This site asks a binder to handle two kinds of chemistry at once. The target, a DUF4251 domain-containing protein from Bacteroidota, presents a greasy helix that runs into a loop with exposed backbone, next to a patch of aspartates and tyrosines. A 93-residue helical minibinder has to cover the first and find polar partners for the rest. All structures and binding outcomes here come from computation, not measurement.

Target sequence: MKLKFISLLILSFFTHSIVSQEKVKIKTSGFGDESIRIKESGLGDISVRFKDSGFGDFSVGFTKSKFKADYVLKYTGFGDRSVRIKKSGFGDTSIRIKKTGFVDVTIRIKKSGTVDYLIYSKNNYISKSEIVAALINVIKKENRR

Starting binder: SRAALAQSIRDAEATLIALRAEGVSIVANFESSDVTRKAMDKYRKNISDLESLLKKAKGKNKKKAEHLISVAKHHLSLLEMFLPVVLEAEANQ

Folding the sequences together gives this model.
Amino acid sequence: MKLKFISLLILSFFTHSIVSQEKVKIKTSGFGDESIRIKESGLGDISVRFKDSGFGDFSVGFTKSKFKADYVLKYTGFGDRSVRIKKSGFGDTSIRIKKTGFVDVTIRIKKSGTVDYLIYSKNNYISKSEIVAALINVIKKENRR
Amino acid sequence: SRAALAQSIRDAEATLIALRAEGVSIVANFESSDVTRKAMDKYRKNISDLESLLKKAKGKNKKKAEHLISVAKHHLSLLEMFLPVVLEAEANQ
Repeated sequence: MKLKFISLLILSFFTHSIVSQEKVKIKTSGFGDESIRIKESGLGDISVRFKDSGFGDFSVGFTKSKFKADYVLKYTGFGDRSVRIKKSGFGDTSIRIKKTGFVDVTIRIKKSGTVDYLIYSKNNYISKSEIVAALINVIKKENRR
Repeated sequence: SRAALAQSIRDAEATLIALRAEGVSIVANFESSDVTRKAMDKYRKNISDLESLLKKAKGKNKKKAEHLISVAKHHLSLLEMFLPVVLEAEANQ
């Protein structure tokens, strides 16, 4: 009796979260913890280019296994942080996405193999804006180097 | 490389998730002291592997390894608390 009670108490402490992933709430309206303005022309605070081959400043891949991801995109409910994506006006940070030429940060996208960061989304398609939103703190860190 | 280290840490995380399930089962089913000790050894190996990865880690990899070590050590301590309970029960059989 007494030993079973102690075991139940110990069992209750096993519920701590193991998962060391960041849940990022993606917002297209209202307020987030941070807003990013995505630009495809003109100047931004940081310029970014995506590469499908060769080397980038860091690599990103995608997984359908939520447990494996470093970043989980959320479209409803709460995340560990929220990012408002803006296509117009001002954001806390503006990111210029370029297709060619010199940029501050290059992001290698890999369909397979090992990557620096894995992203999970329930959606089959993850936009460049969503990748930037999930990785904005990584992008800022690479830019300061 | 940073990507290879990130993958090794993800592998260690997957192992820790499996170990938690094992630890929960051990306590819930009141498994033997031998089963408990074996699981504790697996936790010690997982912690050792993570500490080795932490030595190489920077940035997000470092934060992730530190978190996983903290969780693994906490789970190990729960099994350390459970072991004498099981030993007492075995002595009274």

The first design changes lysine 60 to phenylalanine, which is expected to help. Both side chains, on the binder's third helix, rest against target Asp70, Tyr71 and Tyr117. With the partners unchanged, the likely gain is a ring that fits beside two tyrosines better than a flexible charged chain. This becomes the current lead.

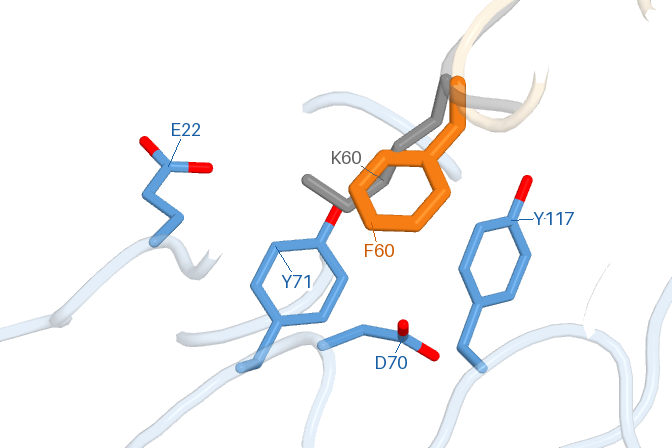
Lysine 60 to phenylalanine near target Asp70, Tyr71 and Tyr117, with the old side chain gray, the new one orange and the target blue. These views use one predicted model apiece and draw its polar contacts as dashes; some don't hold up in repeat predictions, and the text doesn't count them.

Glycine 23 to alanine with histidine 75 to aspartate is also expected to help. In the binder's first helix, Ala23 settles against target Phe14, which glycine only grazed, and alanine generally favors a helix. Asp75 keeps Phe14 but gives up target Ile18. Either mutation could be responsible, and both carry forward.

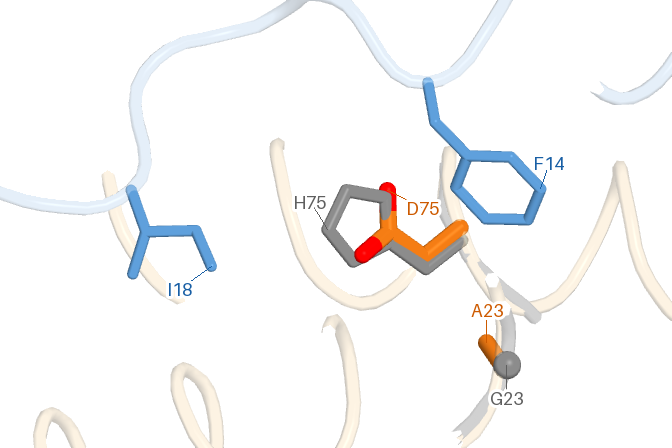
Glycine 23 to alanine and histidine 75 to aspartate, with target Phe14 and Ile18.

Valine 24 to alanine plus lysine 64 to histidine is expected to hurt badly. In the current lead, Val24 covers target Leu11 and Phe14, while Lys64 lies against target Ser20 and forms a salt bridge with Asp70. The variant has no reliable pose, perhaps because it sheds both hydrophobic bulk and a dependable positive charge.

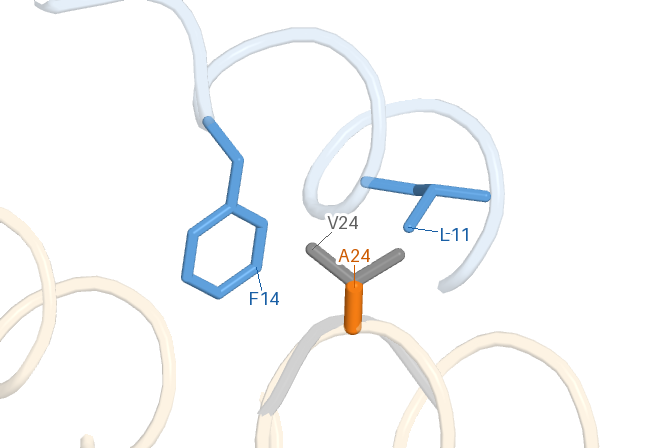
Valine 24 to alanine, overlaid on the earlier pose, with target Leu11 and Phe14.

Changing alanine 3 to valine and glutamate 13 to arginine should hurt considerably. Val3 still touches target Thr114, Val115 and Asp116 but loses alanine's backbone hydrogen bond to Asp116. Arg13 keeps glutamate's bond to the target Ser20 backbone and adds bonds to those of Phe67 and Lys68, while binder His67 lets go of target Ile18. Extra hydrogen bonds need not mean a better fit.

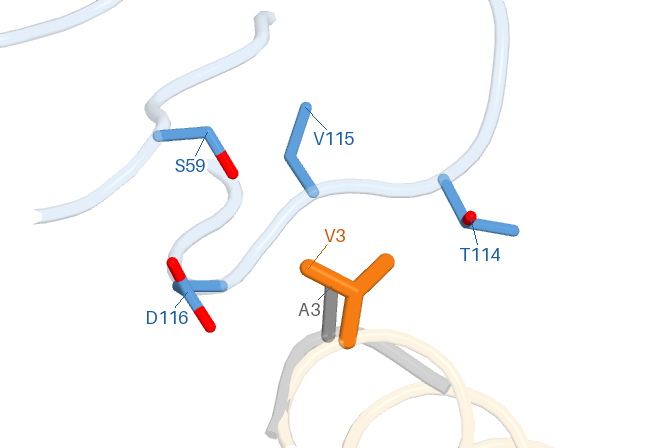
Alanine 3 to valine, with target Thr114, Val115 and Asp116.

Lysine 64 to tyrosine with histidine 67 to serine is expected to hurt severely. Tyrosine cannot replace the salt bridge to target Asp70, and serine is probably too short for histidine's bonds to the backbone of target Ser17 and Ile18. No dependable pose emerges to check either explanation.

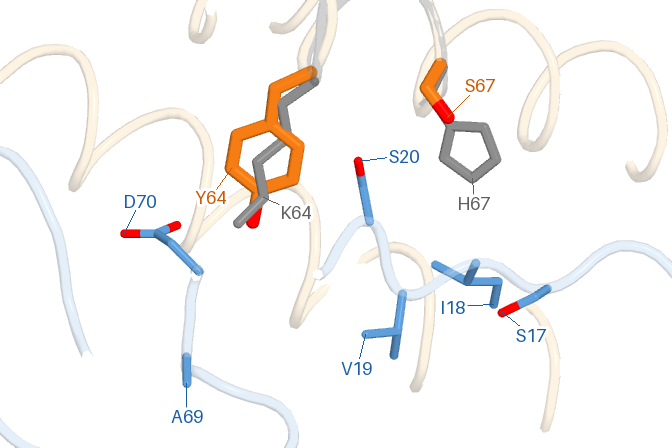
Lysine 64 to tyrosine and histidine 67 to serine, overlaid on the earlier pose, with target Ser17, Ile18, Ser20 and Asp70.

Arginine 2 to lysine, paired with lysine 64 to phenylalanine, is expected to hurt a great deal. Arg2 bridges target Asp116 and Glu142 and bonds to the Asp57 backbone, whereas Lys2 finds no lasting partner despite having the same charge. Phe64 keeps target Ser20 but loses Asp70. The binder shifts, and its Ala3 leaves target Val115 and Asp116.

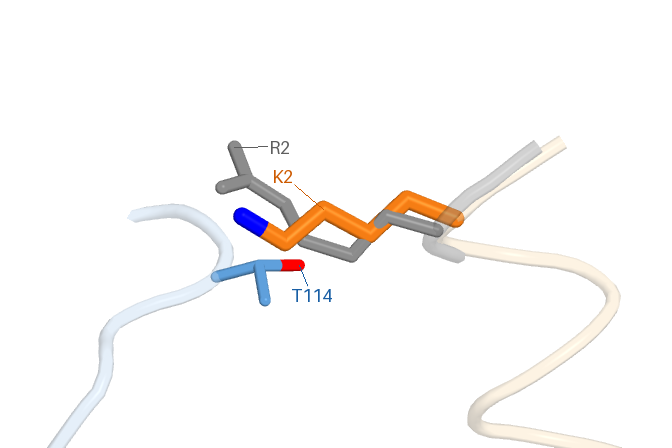
Arginine 2 to lysine near target Thr114, with the old binder overlaid on the new pose.

The design with arginine 10 to valine and leucine 68 to isoleucine should also hurt heavily. Arg10 pairs with target Asp70, bonds to the backbone of Val115 and Asp116, and leans on Leu118. Valine merely brushes target Asn137 and Lys141, and Ile68 retains little of leucine's contact with target Ile18. Binder Arg2 loses its hold on target Asp57 and Asp116 too.

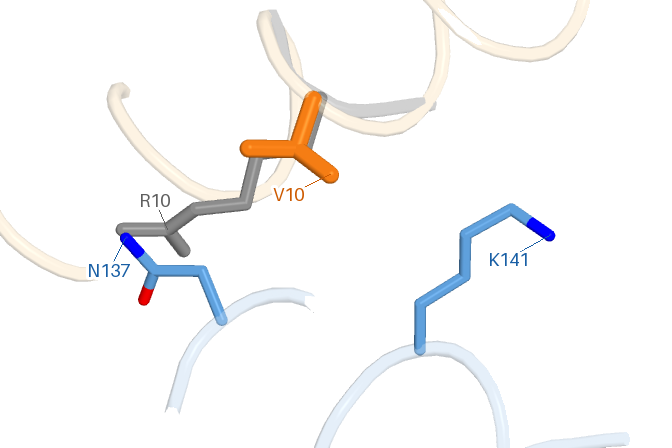
Arginine 10 to valine near target Asn137 and Lys141, with the old binder overlaid on the new pose.

On its own, arginine 10 to glutamate is expected to hurt greatly. Glu10 keeps no stable contact, plausibly because it brings negative charge toward target Asp70 and cannot donate hydrogen bonds to backbone carbonyls. Binder Arg2 again comes away from target Asp57 and Asp116, suggesting that Arg10 holds this whole end of the helix in place.

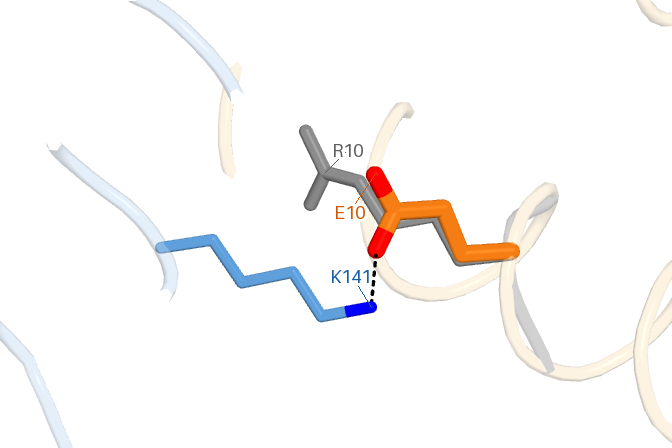
Arginine 10 to glutamate near target Lys141, with the old binder overlaid on the new pose.

Arginine 2 to methionine with phenylalanine 60 to tryptophan is expected to hurt sharply. Met2 trades arginine's salt bridges for a glancing touch on target Tyr117. Trp60 stays by target Asp70 but leaves both tyrosines for Gln21 and Glu22, so the larger ring may not fit the same spot.

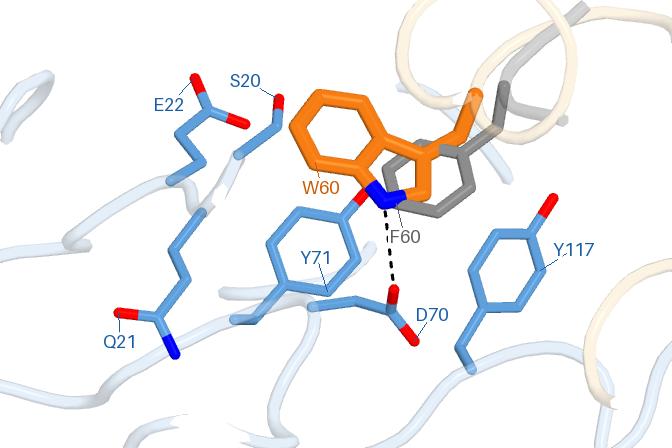
Phenylalanine 60 to tryptophan, with target Gln21, Glu22, Asp70, Tyr71 and Tyr117.

Glutamine 7 to phenylalanine and alanine 89 to lysine together are expected to hurt. Phe7 lies on target Thr114 just as glutamine did, and Lys89 drops alanine's faint contact with target Leu3. Elsewhere, binder Ala23 moves from target Phe14 to Phe13, and binder Glu13 loses target Ser20. The local contacts offer no clear cause.

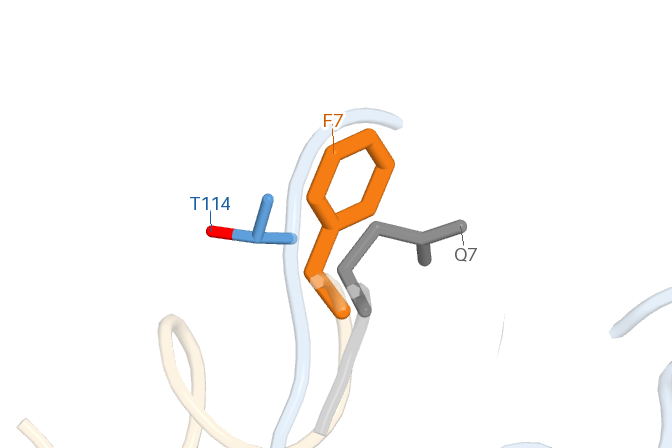
Glutamine 7 to phenylalanine, with target Thr114.

Glutamate 13 to methionine plus valine 71 to isoleucine should hurt substantially. Methionine cannot reproduce the hydrogen bond to the target Ser20 backbone, and isoleucine adds bulk where valine already meets target Ile18. Both explanations are tentative, since the binder has no convincing placement.

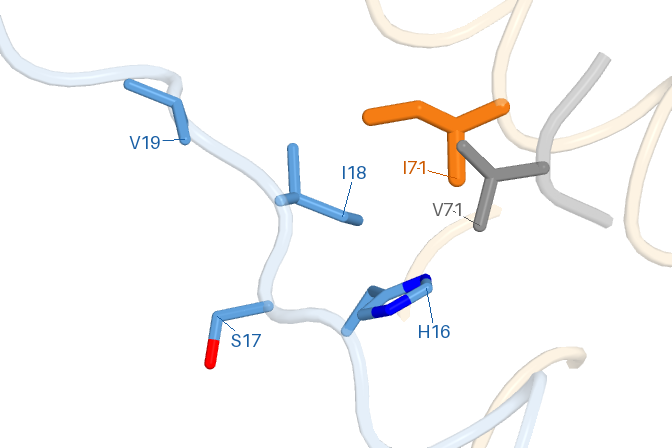
Valine 71 to isoleucine beside target His16, Ser17, Ile18 and Val19.

With alanine 3 to tryptophan and arginine 20 to serine, the design is expected to hurt binding badly. Tryptophan may crowd the target's Thr114 to Asp116 loop. Serine likely falls short of target Phe14, Ile18 and the His16 backbone, all of which arginine reaches. The pose is again uncertain.

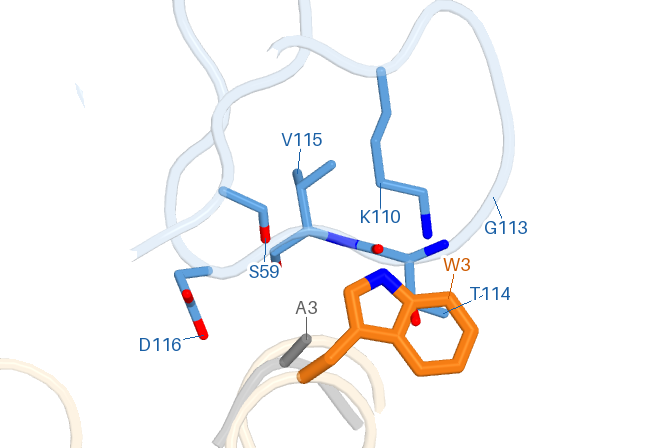
Alanine 3 to tryptophan, overlaid on the earlier pose, with target Thr114, Val115 and Asp116.

Alanine 3 to asparagine with glutamate 13 to phenylalanine is likewise expected to hurt severely. The first puts a larger, polar group where a methyl nestles against the target loop, and the second removes the hydrogen-bonding partner of target Ser20. Without a trustworthy pose, their effects cannot be separated.

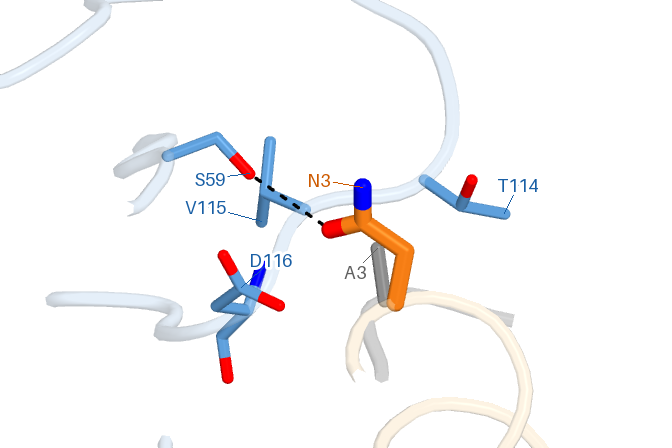
Alanine 3 to asparagine, with target Thr114, Val115 and Asp116.

Alanine 3 to glycine and lysine 64 to arginine are expected to hurt, though less drastically. Gly3 keeps the backbone bond to target Asp116 but loses the methyl's packing. Arg64 preserves the salt bridge to target Asp70 and hydrogen bonds to Ser20, while binder Glu13 loses its own bond there. Keeping the charge may limit the damage.

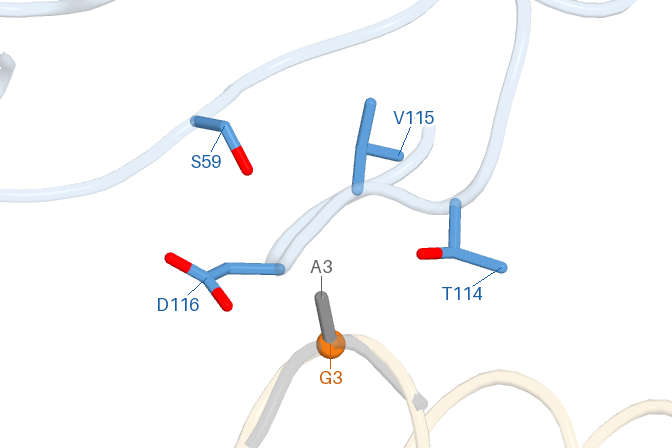
Alanine 3 to glycine, with target Thr114, Val115 and Asp116.

Glutamate 13 to lysine, with phenylalanine 60 back to lysine, should hurt a lot. Lys13 bonds to the backbone of target Phe67 instead of Ser20, and binder His67 loses its bond to target Ile18, as it did with Arg13. Lys60 replaces the ring's packing with a hydrogen bond to target Tyr71, undoing an earlier gain.

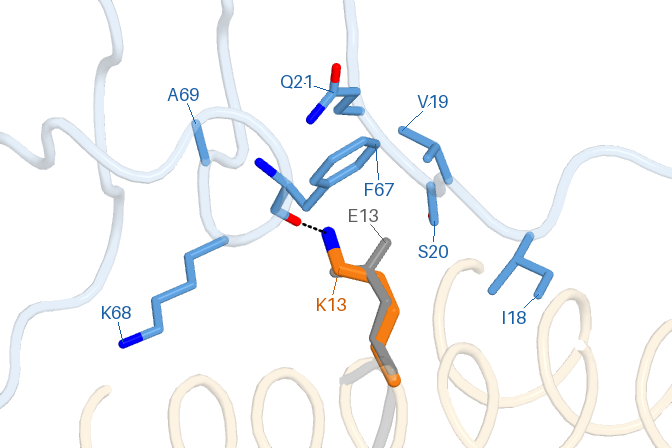
Glutamate 13 to lysine, with target Ile18, Ser20 and Phe67.

Aspartate 75 back to histidine, with methionine 81 to glutamine, is expected to help. Where aspartate touched target Phe14, histidine bonds to the Phe13 backbone and rests on Phe13 and Ile18. Gln81 leaves methionine's partner, target Ile10, and skims Phe5 and Leu9. Binder Arg20, Ala23 and Val24 also gain target Phe13, so the benefit may come from a reseated target helix. Both mutations enter the current lead.

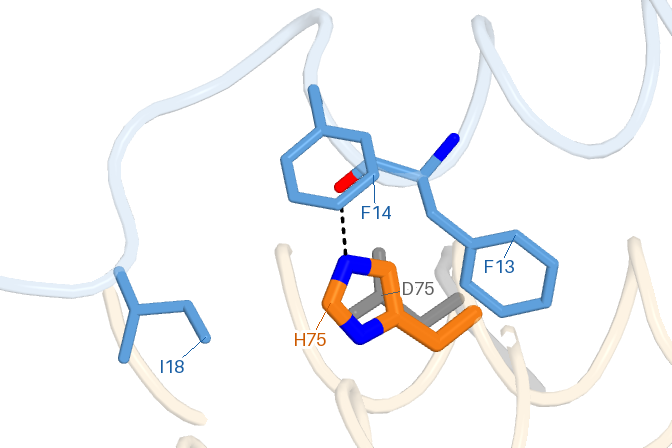
Aspartate 75 to histidine, with target Phe13, Phe14 and Ile18.

Glutamate 13 to glutamine plus tyrosine 43 to tryptophan is expected to help. Gln13 keeps the bond to the target Ser20 backbone, adds one to that of Phe67, and lies against Val19. A neutral amide of glutamate's size can both donate and accept hydrogen bonds, which may suit this spot. Trp43, on the second helix, loses tyrosine's marginal contact with target Phe13, though an indirect contribution remains possible. Both are kept.

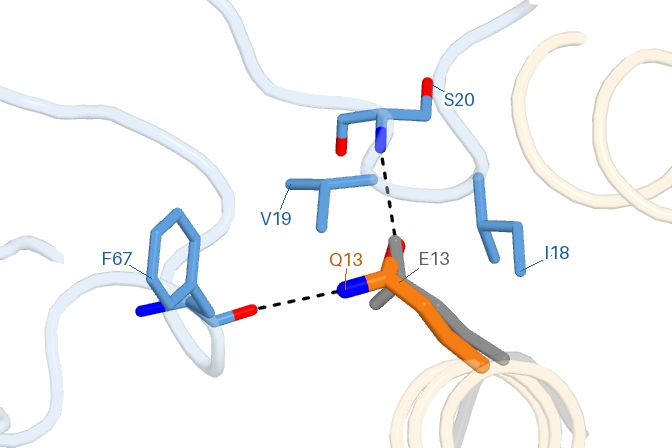
Glutamate 13 to glutamine, with target Ile18, Val19, Ser20 and Phe67.

That design is the best overall, with a confidently modelled interface and predicted binding far better than at the start. It differs from the starting binder by Gln13, Ala23, Trp43, Phe60 and Gln81.

Final binder: SRAALAQSIRDAQATLIALRAEAVSIVANFESSDVTRKAMDKWRKNISDLESLLKKAKGFNKKKAEHLISVAKHHLSLLEQFLPVVLEAEANQ

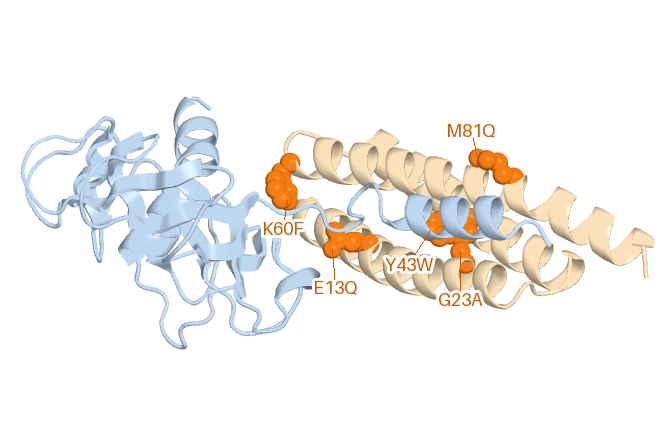
The final complex, with the target pale blue, the binder pale orange and the changed side chains as orange spheres.

At the target's acidic patch, the predictions favor binder Arg10 and Lys64 facing Asp70, Arg2 reaching Asp116 and Glu142, and a small Ala3 against the loop. They favor binder Phe60 beside target Tyr71 and Tyr117, and hydrogen-bonding groups at binder Gln13, His67 and His75 along the target's exposed backbone. Target Ile18 and the helix around Phe13 call for hydrophobic cover, supplied by binder positions including 16, 17, 23, 24, 27, 71, 78 and 82.

The predictions argue against removing those positive charges, resizing position 3, enlarging the ring at 60, or putting a basic or hydrophobic residue at 13. Only the preferences for Phe60 over lysine and Arg10 over glutamate rest on single mutations, so the others are less certain.